# Shaping a minibinder for a lysozyme inhibitor domain

The target is a C-type lysozyme inhibitor domain-containing protein from Alphaproteobacteria, possibly represented here by a single domain. The site combines a helical surface with neighbouring loops and a strand, mixing charged and hydrophobic side chains.

Target sequence: MHRTATGLALFLWPLAVQADPSFDCAKAESAAEKAVCASPDLAAMDTEVTRLFDLALHGPHMTDDAAATLKAYQRGWIKGRDDCWKADDLQTCVRNSYAVRIDELRRDYADARAEDGPSLGPYAYVCDGIDAGISASFVNTGDSLAVLRWQDIMLVLPQGMSGSGARYEADDTVFWIKGDDATLTLDGTDHACHTDTTG

The starting binder, a helical design of 87 residues: MKELREAYRKVIKALKELDLEEVAKNFKSYIKLVDDEEFKEEFEKQLEELLKDVKNSKDKGEILEKAADFYYSFRSLYLMFLYKRRR

Modelled complex:
């Protein structure tokens, strides 16, 4: 029902409404929801998840069975995000939950990639010494994050400082991109990686 | 952390196949690698609830929802533990 906006065009103020999250922050209950409402960076990630979810759900390739799965997974993911109250670092737990969900929606639903936005990928890398392809998605809703995935394993790597290329790191893991080449430092071993497309 | 990631992968693979005996087997291996008693208790509780709920349900939609709940809860706890190492 989108037919009733006639008289309201006269008042365009205020526009303090920026990238609000998908839920009403006056009704935020969980620690995760409160963290999202208090952080513009997390709110932007919530907006991106919602954008990708809507593109997938209403895309031309959606089926009844896939829609049921997508909705069930979205509800389950929200519960998993809300488990972040158990984490020592609530903010990082929520951030990682969003990053991995963004990667998952982009990977599982081609229609989620139908329109450009602040998330990119997945891009495929072949790395020496690793038998599976590694996918990388990039989440640029705020500070940049890389999500690496292979064989259901996922890592979330914040972008760090570098003099050249793009360097992503967490703990002992480093993914350092220079053009179509990259280096993955994983479990104490450096792996030379290459993407077959633009990296 | 390599062993933890590989143990996680095996649980997830079995869960996607709804092979609950294999989930339980691989989860037992996973839990031996976790060095946090609260996370061990949480993982065990959630798996027990999943197995009970699946045994009591005949509706595939309901099983999907319960498996999704476990999957995302387990993934969230796994990610929390993965980044706690090396304080």
């Amino acid at each position: 029902m989108h037919r009733t906006a006639t008289g309201l065009a006269l008042f365009l103020w205020p526009l303090a409404v920026q990238a609000d999250p998908s839920f009403d922050c006056a009704k935020a209950e969980s620690a995760a929801e409160k963290a999202v409402c208090a952080s513009p960076d997390l709110a932007a990630m919530d907006t991106e998840v919602t954008r990708l979810f809507d593109l997938a759900l209403h895309g031309p390739h959606m089926t009844d069975d896939a829609a049921a799965t997508l909705k069930a997974y979205q509800r389950g993911w929200i519960k998993g995000r809300d488990d972040c109250w158990k984490a020592d670092d609530l903010q990082t737990c929520v951030r990682n939950s969003y990053a991995v969900r963004i990667d998952e929606l982009r990977r599982d639903y081609a229609d989620a990639r139908a329109e450009d936005g602040p998330s990119l990928g997945p891009y495929a890398y072949v790395c020496d010494g690793i038998d599976a392809g590694i996918s990388a998605s990039f989440v640029n809703t705020g500070d940049s994050l890389a999500v690496l995935r292979w064989q259901d394993i996922m890592l979330v790597l914040p972008q760090g400082m570098s003099g050249s290329g793009a360097r992503y790191e967490a703990d002992d893991t480093v993914f350092w991109i220079k053009g179509d080449d990259a280096t993955l430092t994983l479990d104490g071993t450096d792996h030379a990686c290459h993407t077959d497309t633009t990296g | 952390m390599k062993e933890l990631r590989e143990a996680y992968r095996k649980v997830i693979k079995a869960l996607k196949e709804l092979d609950l005996e294999e989930v339980a087997k691989n989860f037992k291996s996973y839990i031996k690698l976790v060095d946090d008693e609260e996370f061990k208790e949480e993982f065990e509780k959630q798996l027990e609830e999943l197995l009970k709920d699946v045994k009591n349900s005949k509706d595939k939609g309901e099983i999907l929802e319960k498996a999704a709940d476990f999957y995302y809860s387990f993934r969230s706890l796994y990610l929390m533990f993965l980044y706690k190492r090396r304080r």

Binder helix 4 lies along the target's helices, while helix 1 meets the region around target D152 and I153. All structures and outcomes here are computed, and none comes from measurement. Each trial makes replacements in the incumbent, the best binder so far.

## Trial 1

Binder Y72 rests against target Y73, G76 and W77 and hydrogen-bonds to R101 and E104. Binder S76 bonds to the target's G80 backbone, and binder M80 touches target D83, K86, A87 and C93. What follows from Y to M at position 72, S to H at position 76 and M to E at position 80?

Result: A large predicted loss. Methionine lacks the tyrosine's hydrogen bonds, histidine bonds to target S97 instead of G80, and glutamate keeps only target A87. Lost bonds and thinner packing probably share the blame.

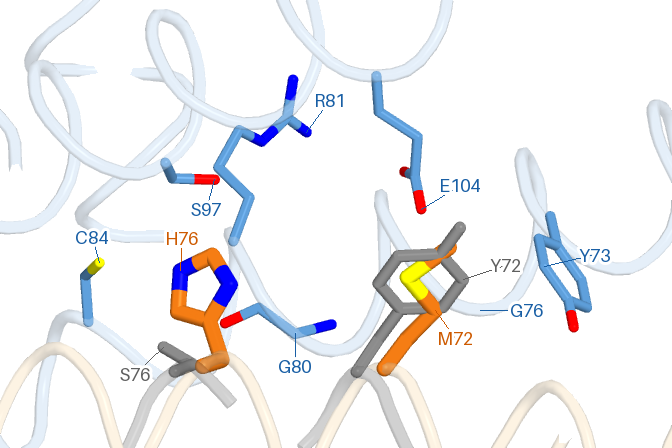
Y to M at position 72 and S to H at position 76 near target Y73, G80 and S97, with old side chains gray, new ones orange and target residues blue. Here and below, any dashes link polar atoms that lie close in one sampled model; the description keeps to bonds found in a majority of the models.

## Trial 2

Binder E6 grazes target I153, and binder V11 has no lasting target contact. Do E to R at position 6 and V to S at position 11 matter?

Result: Computed binding goes down sharply. Neither new residue engages the target, yet helix 1 loses salt bridges to target D152 and D187. Perhaps a polar serine disturbs that helix's packing within the binder.

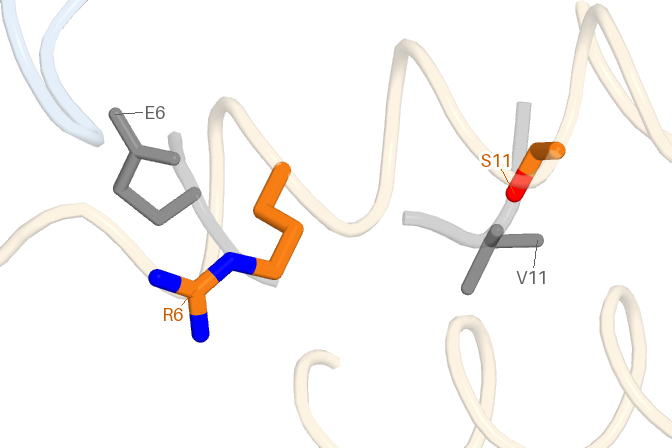
E to R at position 6 and V to S at position 11, with the old binder overlaid on the new pose and no target residue near enough to draw.

## Trial 3

Binder R5 and R75 form salt bridges with target D187 and E104 respectively, and binder M80 reaches the patch around target A87. How do R to F at position 5, R to Q at position 75 and M to I at position 80 fare?

Result: The design comes out behind in the prediction. Both bridges vanish, and isoleucine touches only target A87 and C93. Which change matters is unresolved.

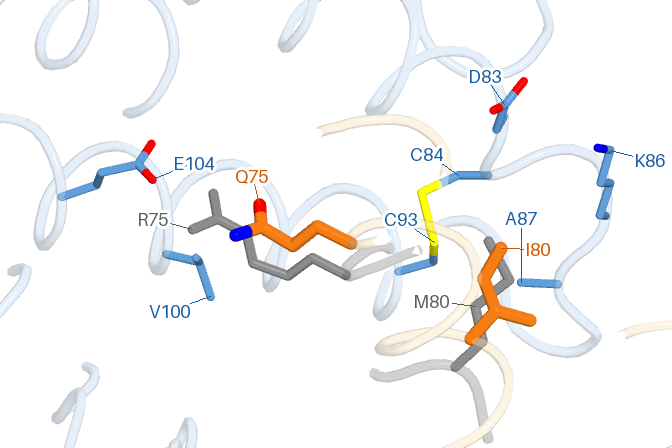
M to I at position 80 and R to Q at position 75, with target A87, C93 and E104.

## Trial 4

Binder R5 touches target I153, L186 and D187, binder Y72 bonds to target R101 and E104, and binder Y78 skims target I153. What about R to M at position 5, Y to F at position 72 and Y to W at position 78?

Result: Predicted affinity falls. Methionine keeps only target I153, and tryptophan finds no steady partner. Phenylalanine preserves the ring's packing without its hydrogen bonds, suggesting that the hydroxyl contributes.

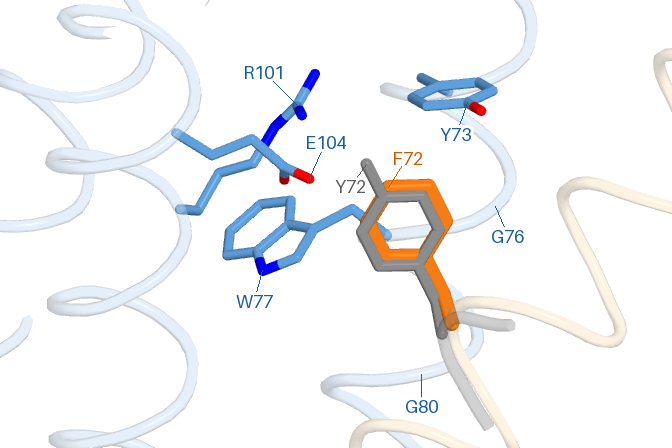
Y to F at position 72 beside target W77, R101 and E104.

## Trial 5

Binder K2 brushes target D187, binder R75 contacts target V100, E104 and M154, and binder S76 sits on target G80. Where do K to E at position 2, R to Q at position 75 and S to T at position 76 lead?

Result: To a predicted gain, and all three enter the incumbent. Threonine keeps the backbone hydrogen bond and packs against target D83 and C84, while glutamine retains target M154. Threonine's extra methyl group may outweigh the lost salt bridge and the glutamate's approach to acidic target D187, though its effect is not isolated.

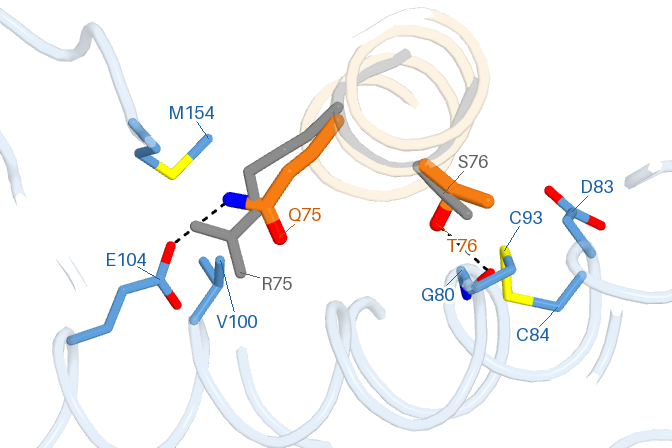
R to Q at position 75 and S to T at position 76, with target G80, D83, C84 and M154.

## Trial 6

Binder D69 pairs with target K79, and binder Y72 spans target Y73, W77, R101 and E104. What comes of D to V at position 69 and Y to H at position 72?

Result: Computed binding goes down. Valine cannot form the salt bridge, and the smaller histidine bonds to target E104 but loses Y73 and R101. Both plausibly cost something.

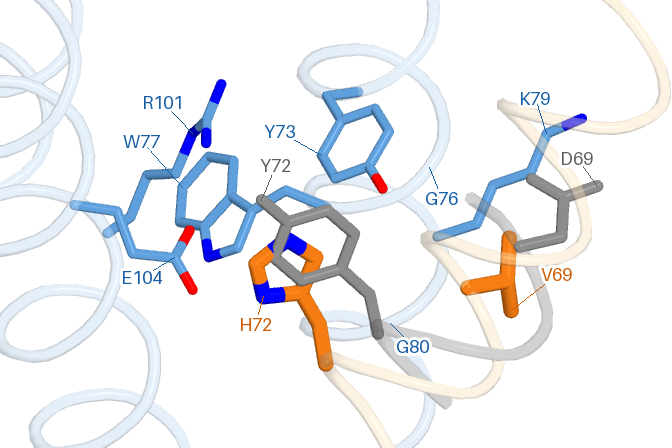
Y to H at position 72 and D to V at position 69, with target W77, K79 and E104.

## Trial 7

Binder R9 lies against target Q151 and I153, while binder D69 offsets the charge of target K79. How do R to K at position 9 and D to S at position 69 compare?

Result: They bring a predicted loss. Lysine shifts to target Q151 and D152. Serine touches target K79 without a salt bridge, and binder T76 loses its bond to the target backbone, so helix 4 may sit less securely.

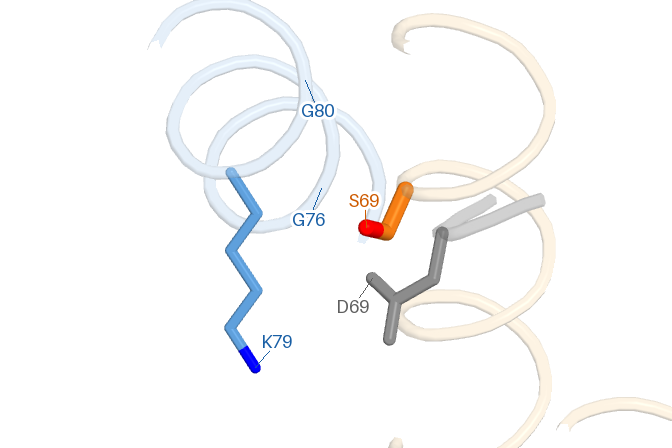
D to S at position 69 near target G76, K79 and G80.

## Trial 8

Binder E6 has no steady target partner, while binder E42 pairs with target K86. What happens with E to P at position 6 and E to P at position 42?

Result: The prediction is about level, and the incumbent stays. Binder P6 touches target D152, and the K86 bridge disappears. The two may offset each other, or both may matter little.

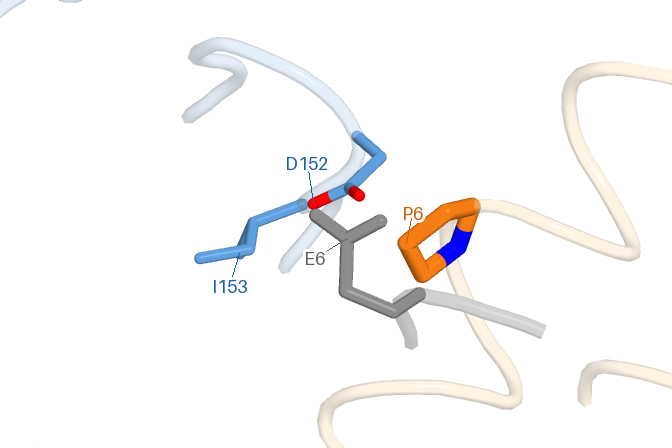
E to P at position 6 beside target D152 and I153.

## Trial 9

Binder Y71 only just reaches target E104, and binder Q75 leans on target M154. What is the effect of Y to V at position 71 and Q to S at position 75?

Result: Predicted affinity falls steeply. Valine makes no lasting target contact, and serine scarcely reaches target M154. These shorter side chains may leave a gap, and both are poorer helix formers.

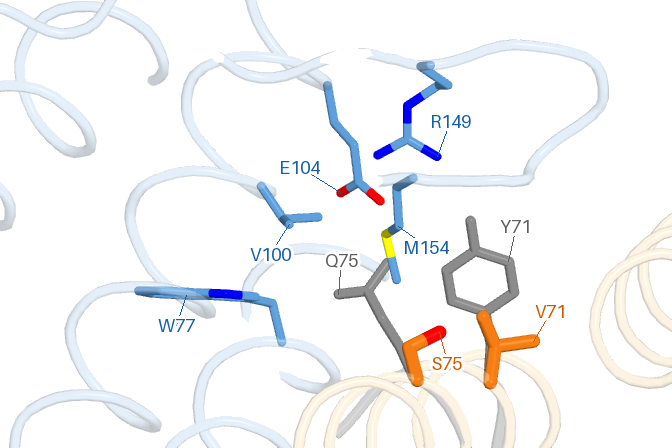
Q to S at position 75 and Y to V at position 71, with target W77, E104 and M154.

## Trial 10

Binder E2 sits near like-charged target D187, and binder Q75 touches target M154. What do E to V at position 2 and Q to D at position 75 bring?

Result: The design comes out far behind in the prediction. Valine leaves the interface, while aspartate gives up target M154 and lies near E104. Repulsion between those two acids is a likely cause.

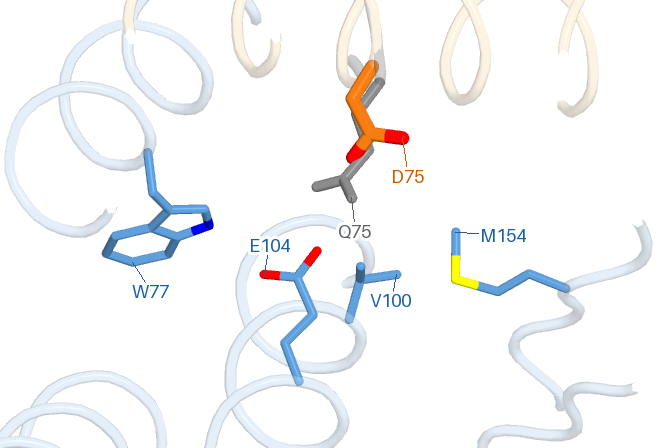
Q to D at position 75 near target E104 and M154.

## Trial 11

Binder S29 is off the interface, binder Q75 meets target M154, and binder Y83 bonds to the target's V156 backbone while touching L157, A170 and D171. What follows from S to A at position 29, Q to R at position 75 and Y to F at position 83?

Result: Computed binding holds steady, so none is kept. Arginine regains the bridge to target E104 but approaches positive R149, and phenylalanine sheds the tyrosine's contacts. These effects may cancel.

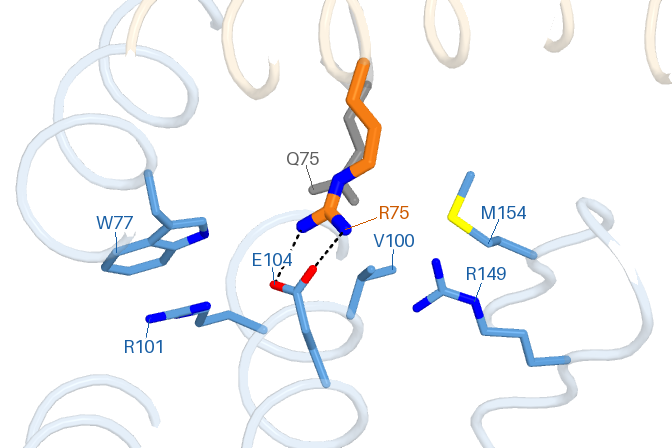
Q to R at position 75 among target E104, R149 and M154.

## Trial 12

Binder E6 lacks a stable target contact, and binder S73 hydrogen-bonds to target D83. How do E to R at position 6 and S to I at position 73 fare?

Result: Predicted affinity rises, and both join the incumbent. Arginine merely brushes target D152, while isoleucine trades the hydrogen bond for packing against target K79. Lysine's long hydrocarbon stem suits a nonpolar neighbour, which may explain the gain, along with new packing of binder T76 on target G80 and binder L79 on target M154.

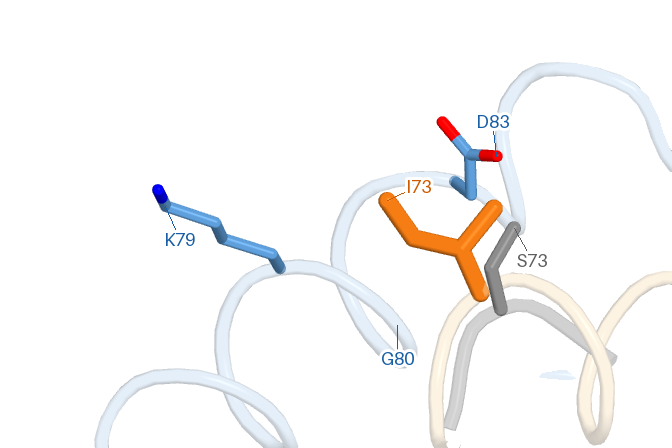
S to I at position 73 beside target K79, G80 and D83.

## Trial 13

Binder R5 now rests on target D152 and I153, binder M80 on target K86, A87 and C93, and binder R86 grazes target D171 and D172. What about R to F at position 5, M to I at position 80 and R to S at position 86?

Result: The prediction hardly moves, and the incumbent stands. Phenylalanine and isoleucine keep the same partners, and serine still grazes target D171, so the packing appears comparable.

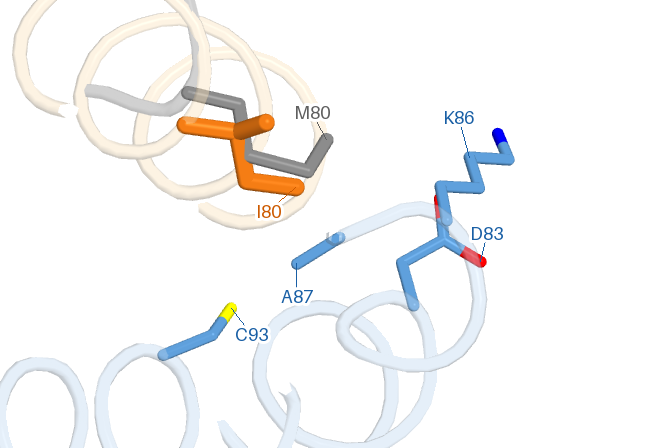
M to I at position 80 near target K86, A87 and C93.

## Trial 14

Binder R5 touches target D152 and I153, and binder R9 forms a salt bridge with that aspartate. Do R to F at position 5 and R to N at position 9 shift the balance?

Result: Predicted affinity is essentially unchanged, and neither is adopted. Phenylalanine keeps target I153 and asparagine touches target D152, suggesting that this bridge is dispensable.

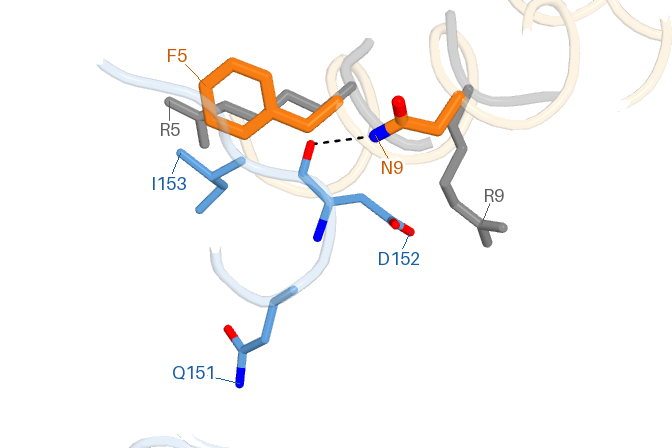
R to F at position 5 and R to N at position 9, with target Q151, D152 and I153.

## Trial 15

Binder R5 lies on target D152 and I153, whereas binder F27 has no regular target partner. What comes of R to F at position 5 and F to T at position 27?

Result: A computed tie leaves the incumbent in place. The new ring keeps both contacts and threonine stays off the target, which probably sees much the same surface.

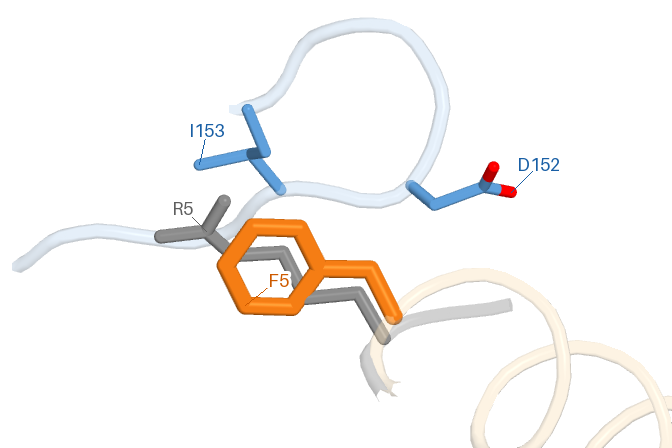
R to F at position 5 beside target D152 and I153.

## Trial 16

Binder I73 presses against target K79, and binder L77 skims target K86. Where do I to V at position 73 and L to I at position 77 lead?

Result: Computed binding stays level, and neither is carried forward. Valine still meets target K79, and isoleucine lightly touches target D83 and K86. A smaller branched side chain apparently suffices at position 73.

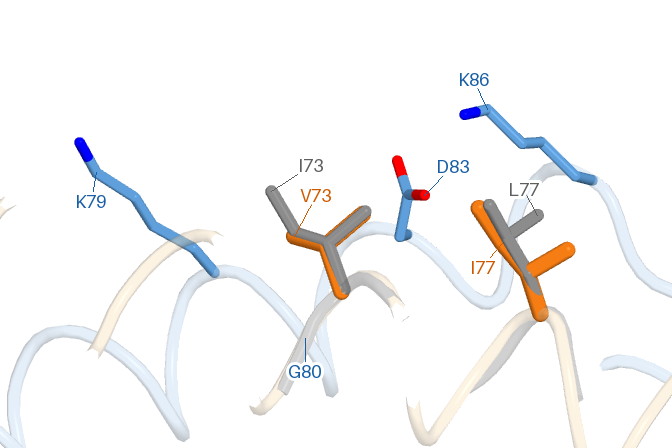
I to V at position 73 and L to I at position 77, with target K79, D83 and K86.

## Trial 17

Binder D69 pairs with target K79, and binder Y72 bonds to both target R101 and E104. What happens with D to E at position 69 and Y to R at position 72?

Result: The predicted loss is large. Glutamate preserves its bridge. Arginine pairs with target E104 but loses target Y73 and brings positive charge near R101, so this mixed-charge spot probably prefers a neutral ring.

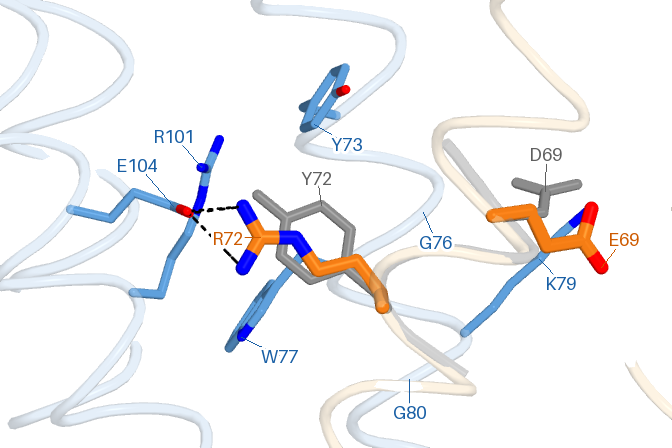
Y to R at position 72 and D to E at position 69, with target Y73, K79, R101 and E104.

## What the predictions favor

The best design comes from trial 12 and is far ahead of the start in the prediction, with a confidently modelled interface. It carries K to E at position 2, E to R at position 6, S to I at position 73, R to Q at position 75 and S to T at position 76.

Final sequence: MEELRRAYRKVIKALKELDLEEVAKNFKSYIKLVDDEEFKEEFEKQLEELLKDVKNSKDKGEILEKAADFYYIFQTLYLMFLYKRRR

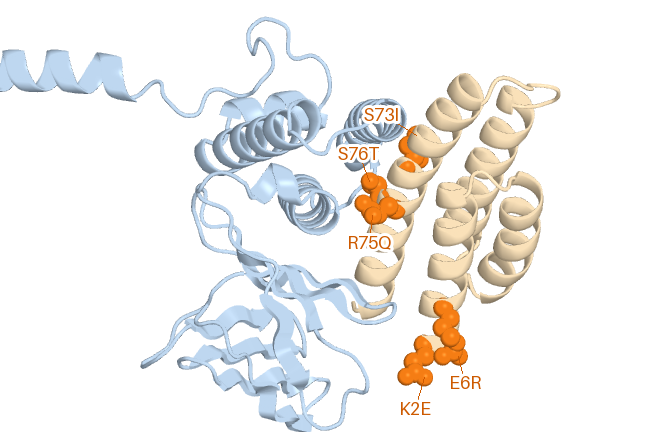
The final complex, with the target pale blue, the binder pale orange and side chains that differ from the start as orange spheres.

Binder helix 4 carries most of the interface, although grouped replacements make each preference an inference. The predictions favor tyrosine at position 72, packing against target Y73 and W77 while bonding to R101 and E104. Target K79 is best met by an acid at position 69 and a branched hydrophobic residue at 73. Threonine suits position 76 over target G80, glutamine or arginine at 75 reaches target M154, and methionine or isoleucine at 80 covers target A87 and C93. Binder positions 5 and 9 appear more tolerant.

The predictions disfavor designs that replace binder Y72, remove the charge at 69, put an acid at 75 or 80, or shorten 71 and 75 together. They also suggest caution with binder V11, which may support the interface without touching the target.